Target, a PepSY domain-containing protein from a Gammaproteobacteria bacterium: MVSPTWLLLPKLALAESDHDLARELKQAGDIMSLEKILEKAQQLHPGHVLEVELERKELRYIYEIETVDTRGNVWEMQFDAKTAELLNSNQEK

Starting design, a 77-residue minibinder: MRRPRADLSEFFSPGLSKEEYARPARELAAEIPDPRYRRRAVRFAIRPAWSNYQPDNDVDIPFESFYAEIERLIARQ

The predicted pose of the binder on its target:
Amino acid sequence: MVSPTWLLLPKLALAESDHDLARELKQAGDIMSLEKILEKAQQLHPGHVLEVELERKELRYIYEIETVDTRGNVWEMQFDAKTAELLNSNQEK
Amino acid sequence: MRRPRADLSEFFSPGLSKEEYARPARELAAEIPDPRYRRRAVRFAIRPAWSNYQPDNDVDIPFESFYAEIERLIARQ
């Protein structure tokens, strides 16, 4: 069993430059919460988050999630930030 | 950022905050054998704690200073 206190902290754990942008976009209904995206990422590749980025690509926003599992495998996942649809999933190691 | 930090001890004043973050950070680190990914995972996991350390006197603590203190606490055990 893992203490929920520090695990709950990642729901706001974007890079500092992306924090205000993500809040504004979520309030406008343009993106889903990071927490929802991380739930989906954990379902696909359980592990520990290494990095989260919110990128603009053309006309959409993309969440890039990078994780490492307990076996040392590193996964990179890209989600459409508006729909939470998985767009790409690659193992980096 | 623009504001200098007076002392990291003020963010880790005696009591709950230091122990609250160091223990789960140590447990997280123990699950990640590769030190490159261990470091990145710990840095990501503590960012919300750092963000909640709002300046109590208009002084910002740099993230790197906060992270360095967490790593020192992890290493004590």

The site centred on the target's strands, which offered hydrophobic side chains beside an acidic pair. Binder Tyr37 lay against target Leu50, Val68 and Val74, binder Arg40 formed salt bridges with target Glu51 and Glu66, and binder Phe44 met target Ala13, Val49 and Val52. Binder Leu28, Glu31 and Ile32 gathered around target His48.

All structures and binding outcomes here were predicted by a model, and none was measured experimentally. Each round made swaps in the binder, starting from the best design so far, called the parent.

The first round, Leu28→Phe with Tyr37→Glu, was predicted to destabilize the complex severely. No reliable pose emerged, so the new contacts were unknown. Glutamate probably suited the target's Leu50, Val68 and Val74 poorly, offering charge where a ring had been, though the bulkier residue beside target His48 may also have mattered.

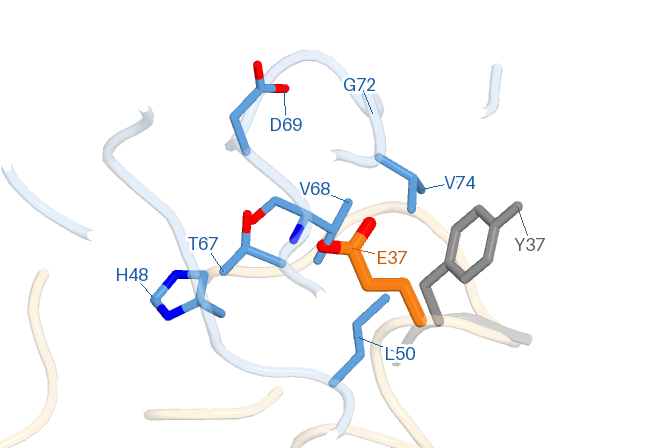
Tyr37→Glu on the parent's pose, with the old side chain gray, the new one orange and target residues, including Leu50, Val68 and Val74, blue. In every panel, a dashed line is a polar contact in that particular model; a bond that most other predictions lack is treated as absent in the text.

Glu20→Asn, Pro33→Leu and Arg47→Asn came next, and the model predicted a less stable complex. Position 20 made no lasting contact either way, while the other two lost faint contacts, Pro33 with target Thr70 and Arg47 with target Ala13, Leu14 and Glu16. The binder shifted, bringing its Trp50 against target His19 but losing the packing of its Glu31 on target His48 and its Phe44 on target Ala13. That trade may explain the decline.

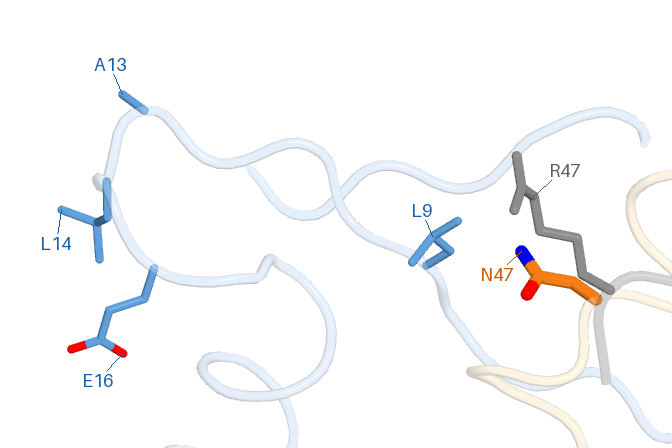
Arg47→Asn with target Leu9, Ala13, Leu14 and Glu16.

Combining Leu28→Ile, Ala41→Met and Phe44→Ser gave a large predicted destabilization. The binder could not be placed with confidence. Serine was too small and polar to cover the target's valines as Phe44 had, and methionine may have crowded the spot where Ala41 grazed target His48, Val49 and Leu50.

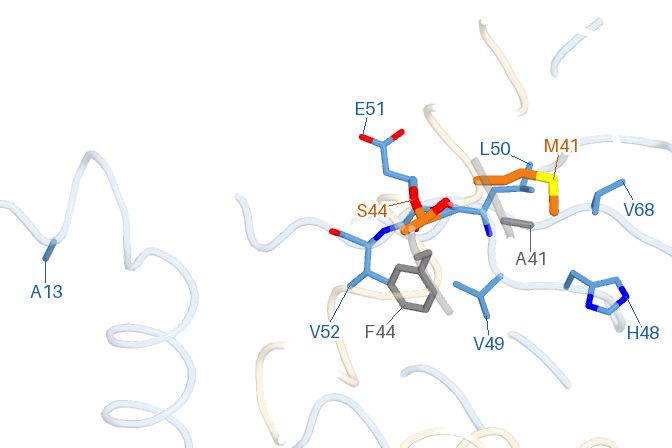
Phe44→Ser and Ala41→Met with target His48, Val49, Leu50 and Val52.

Round four made Pro24→Ile, Tyr37→Phe and Arg40→Val, which were predicted to destabilize the complex sharply. Again the pose was uncertain. Pro24 had made no steady contact, and phenylalanine preserved the ring at 37. The likeliest cost was Arg40, since valine could not form its salt bridges to target Glu51 and Glu66.

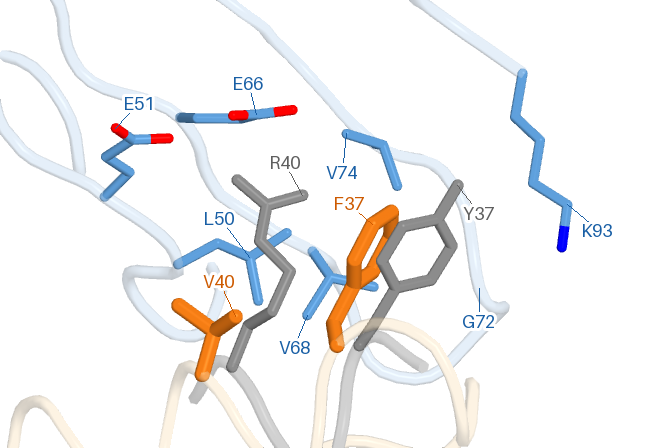
Tyr37→Phe and Arg40→Val on the parent's pose, with target Leu50, Glu51, Glu66 and Val68.

With Tyr21→Glu, Tyr37→Val and Phe44→Ile, predicted stability fell steeply. The model found no dependable arrangement. Tyr21 had lain outside the interface, but the other swaps replaced rings on the target's strands with shorter, branched side chains, suggesting that hydrophobicity without the right shape was not enough.

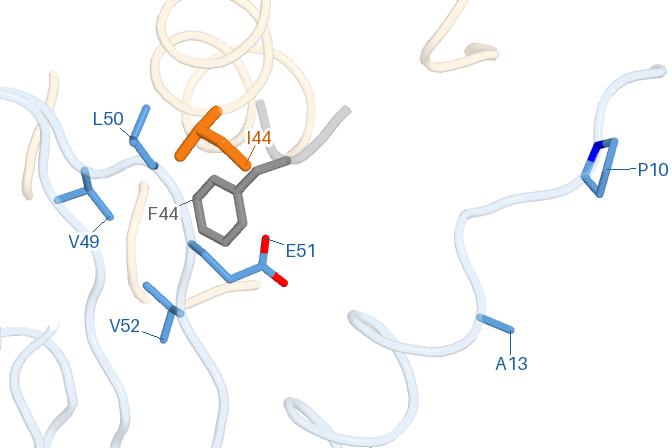
Phe44→Ile with target Ala13, Val49 and Val52.

Pro48→Val and Ser51→Arg were predicted to stabilize the complex, and this variant became the parent. The binder adopted a different pose. Pro48 had rested on target Leu9 and Ala13, whereas valine made no steady contact. Ser51 had held nothing, but arginine reached the target, hydrogen-bonding to the Glu16 backbone, lying against His19 and forming a salt bridge with Asp20. Removing a proline may also have steadied the binder's third helix; the two effects could not be separated.

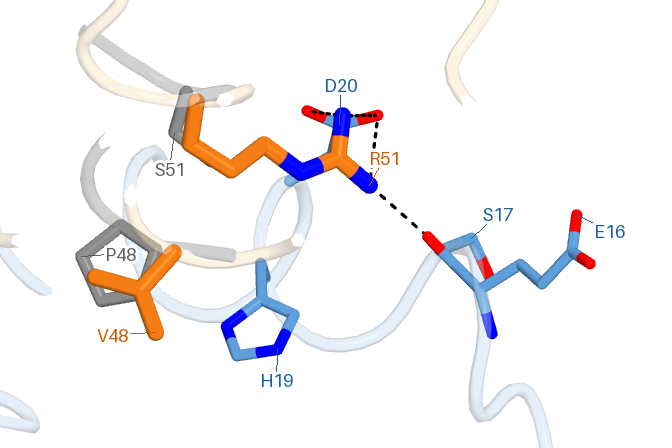
Ser51→Arg and Pro48→Val, with the old binder laid onto the new pose beside target Glu16, His19 and Asp20.

Round seven paired Phe12→Gln with Glu64→Asp and was predicted to destabilize the complex greatly. In the new parent, binder Phe12 sat against Leu34, Glu35 and Leu38 on a target helix. Glutamine kept none of these contacts, and the pose changed. Position 64 had no stable contact in either form, so the lost ring was the more plausible cause.

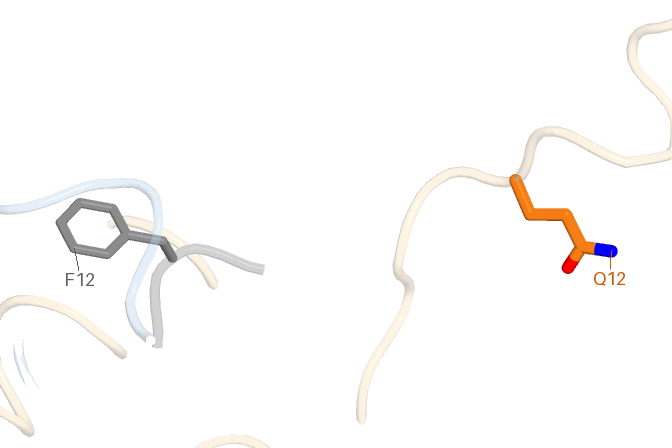
Phe12→Gln, with the old binder laid onto the new pose and no target residue near enough to draw.

After Pro4→Arg, Arg47→Leu and Arg51→Ile, the model predicted a more stable complex, and all three swaps were carried forward. The pose shifted, and position 4 lost its contact with target Gln42. Arg47 had leaned on target Glu16, and leucine now packed against target Asp18. Ile51 gave up arginine's hydrogen bond and salt bridge to settle on target Ala22. Compact hydrophobic side chains may have fitted this target helix better than long, flexible arginines, although no swap was tested alone.

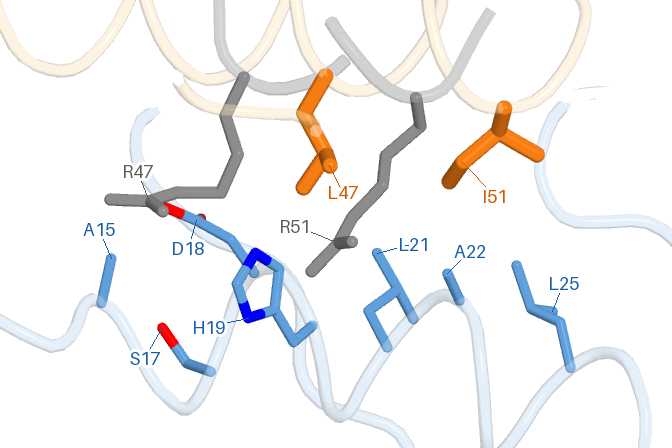
Arg51→Ile and Arg47→Leu with target Asp18, His19, Leu21 and Ala22.

Leu28→Ile, Phe44→Met and Leu47→His together were predicted to be strongly destabilizing. No trustworthy pose remained. Parent Phe44 now lay among target Leu38, Val49 and Val52, where flexible methionine may have been a poor substitute for a flat ring. The other swaps altered residues touching target His48 and Asp18, so the cause stayed open.

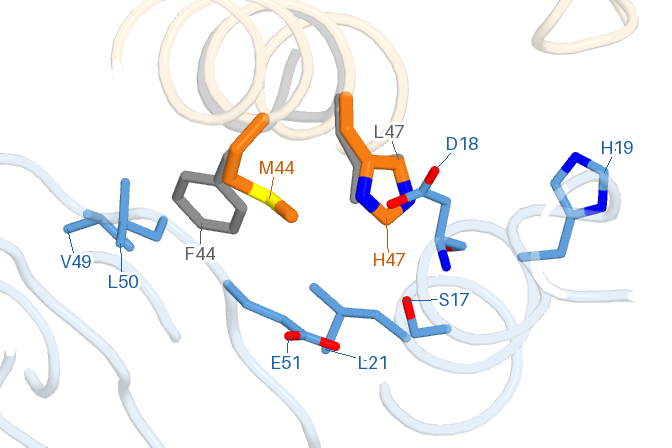
Phe44→Met and Leu47→His on the parent's pose, with target Asp18, His19 and Val49.

Round ten tried Ile32→Gln, Phe44→Tyr and Val48→Ile, and predicted stability dropped far below the parent's. The binder's placement was unresolved. Glutamine put a polar group where Ile32 had met target His48, and tyrosine added a hydroxyl to a ring in hydrophobic surroundings. Either could have been costly, whereas Val48 had only brushed target Leu34.

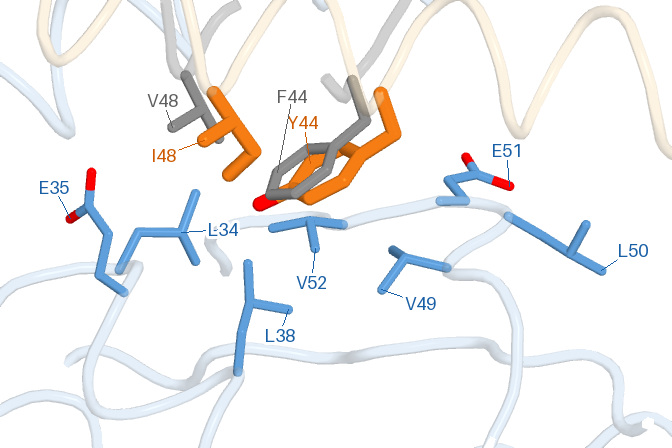
Phe44→Tyr and Val48→Ile with target Leu34, Leu38, Val49 and Val52.

For Glu31→His, Ile32→Asn and Phe63→Leu, the prediction was a much less stable complex. The model settled on no clear pose. Glu31 and Ile32 had both packed against target His48, while Phe63 only skimmed target Asp18 and His19, so disturbing the group around His48 seemed the likelier cause.

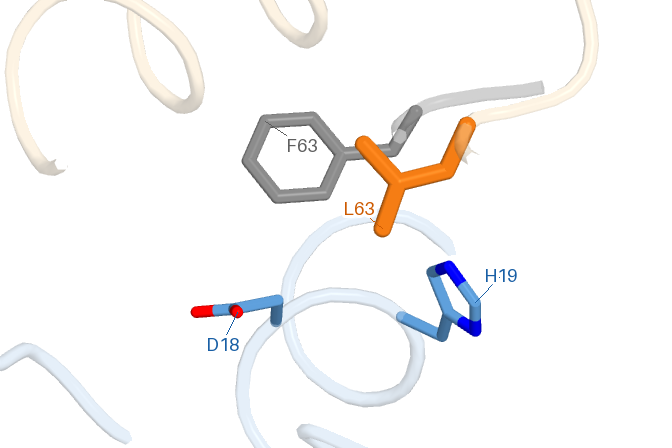
Phe63→Leu on the parent's pose, with target Asp18 and His19.

Ile32→Phe, Tyr37→Arg and Ile51→Phe were predicted to destabilize the complex heavily. Without a credible pose, only the old contacts could be read. Arginine brought charge to the target's Leu50, Val68 and Val74, and the new rings may have been too bulky where isoleucines had met target His48 and Ala22.

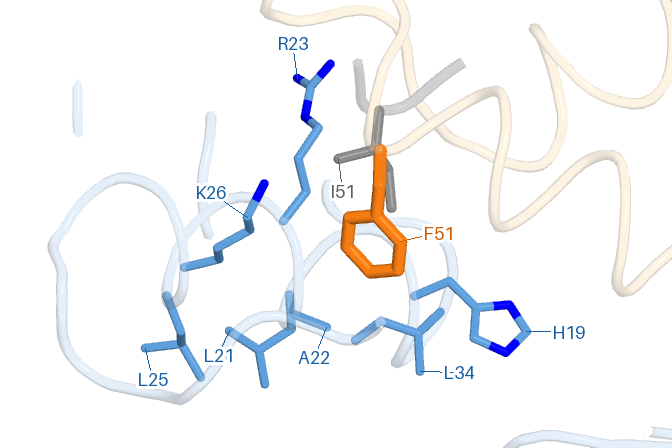
Ile51→Phe with target Leu21, Ala22 and Leu25.

Round thirteen, Ala41→Gly with Phe44→Tyr, brought a large predicted loss of stability. Glycine still grazed target Val49 and Leu50, but may have loosened the binder's helix. Tyr44 kept target Val49 and Val52, lost Leu38, and met His19 and Glu51 instead. The binder shifted, and its Ile51 left target Ala22. The hydroxyl may have drawn the ring toward more polar neighbours.

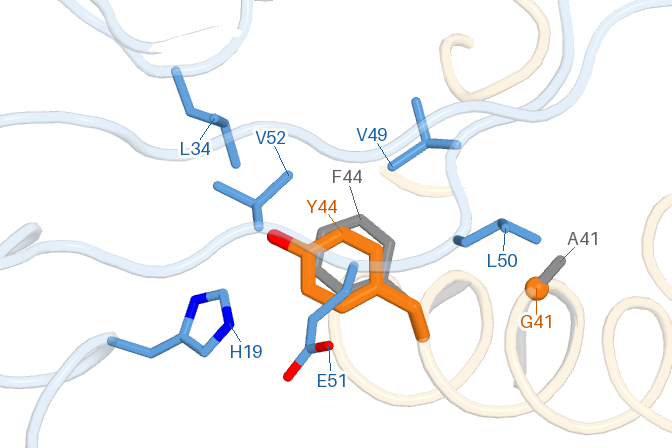
Phe44→Tyr and Ala41→Gly, with the old binder laid onto the new pose beside target His19, Val49, Glu51 and Val52.

Making both Phe12→Tyr and Phe44→Tyr was predicted to destabilize the complex markedly. Tyr12 lost its hold on target Leu34, Glu35 and Leu38, and Tyr44 again kept the valines but not Leu38. In the shifted pose, binder Leu8 left target Val49 and binder Ile51 left target Ala22. The only additions were hydroxyls, which are costly to bury without a hydrogen-bond partner, a plausible reason for the loss.

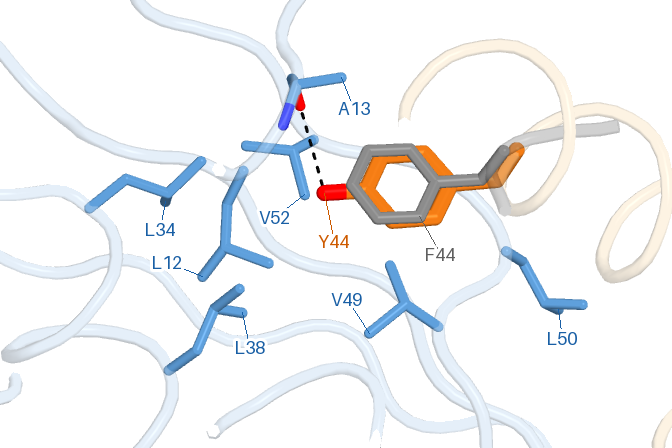
Phe44→Tyr, with the old binder laid onto the new pose beside target Leu38, Val49 and Val52.

With Ile51→Leu and Phe63→Trp, the complex was modelled as far less stable. Leu51 reached target Leu25 as well as Ala22, Trp63 brushed target Ala22 instead of Asp18 and His19, and binder Glu31 gained a hydrogen bond to target His48. However, the pose shifted, separating binder Leu8 from target Val49 and binder Phe12 from target Leu34 and Glu35. Those losses apparently outweighed the gains.

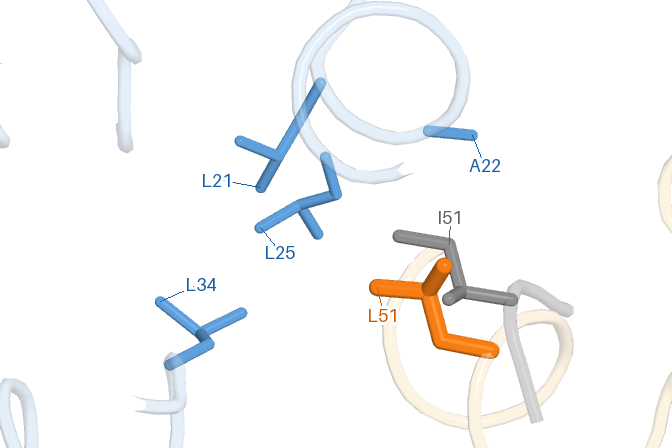
Ile51→Leu with target Leu21, Ala22, Leu25 and Leu34.

Leu8→Ala, Leu28→Trp and Ile51→Val were predicted to destabilize the complex substantially. Trp28 stayed on target His48, and in a shifted pose Val51 touched target Leu25 and Lys26 as well as Ala22. Alanine lost Leu8's contact with target Val49, which may have mattered most, though the contacts did not fully explain so large a drop.

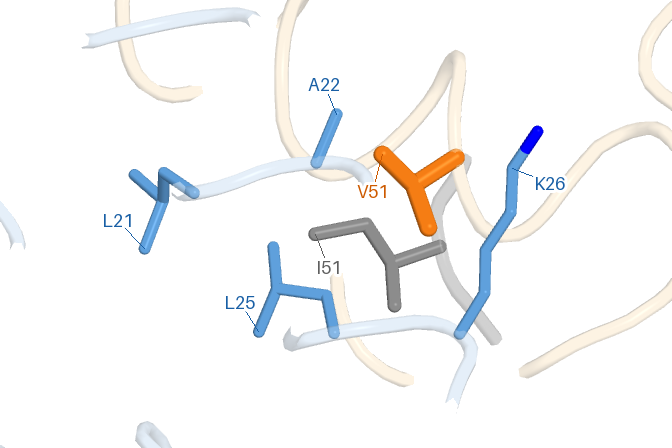
Ile51→Val with target Ala22, Leu25 and Lys26.

The best design came from round eight and carried Pro4→Arg, Arg47→Leu, Pro48→Val and Ser51→Ile relative to the start. Its interface was modelled with confidence, and its complex was predicted to be far more stable than the starting one.

Final design: MRRRRADLSEFFSPGLSKEEYARPARELAAEIPDPRYRRRAVRFAILVAWINYQPDNDVDIPFESFYAEIERLIARQ

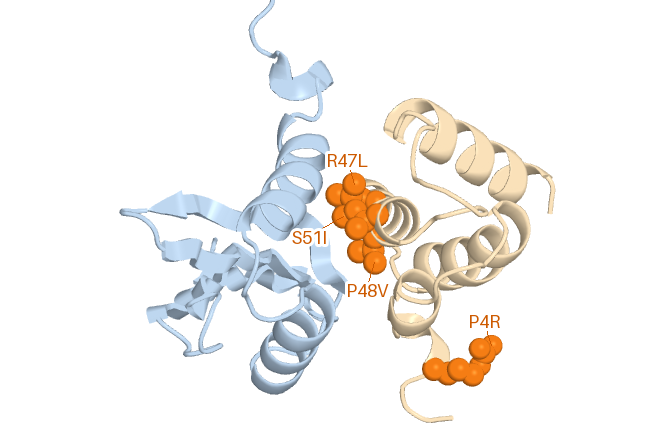
The whole final complex, with the target pale blue, the binder pale orange and side chains that differ from the start as orange spheres.

The predictions favored a binder that spanned the target's strands and neighbouring helices. On the strands, they favored Tyr37 over target Leu50, Val68 and Val74, and Arg40 paired with target Glu51 and Glu66. Binder Leu8 covered target Val49, while binder Leu28, Glu31 and Ile32 surrounded target His48. Plain phenyl rings suited binder positions 12 and 44, both meeting target Leu38, with Phe44 also on target Val49 and Val52. Along the target's earlier helix, binder Arg43 formed a salt bridge with Asp18, and medium-sized hydrophobic residues, binder Leu47 and Ile51, rested on Asp18 and Ala22.

The predictions argued against charged or small residues at binder position 37, losing the positive charge at 40, adding hydroxyls at 12 and 44, removing either ring, and placing polar residues at 32. New contacts at 51 did not appear to compensate when the binder's first helix lost its grip. Because every round combined swaps, these preferences remained inferences about individual positions.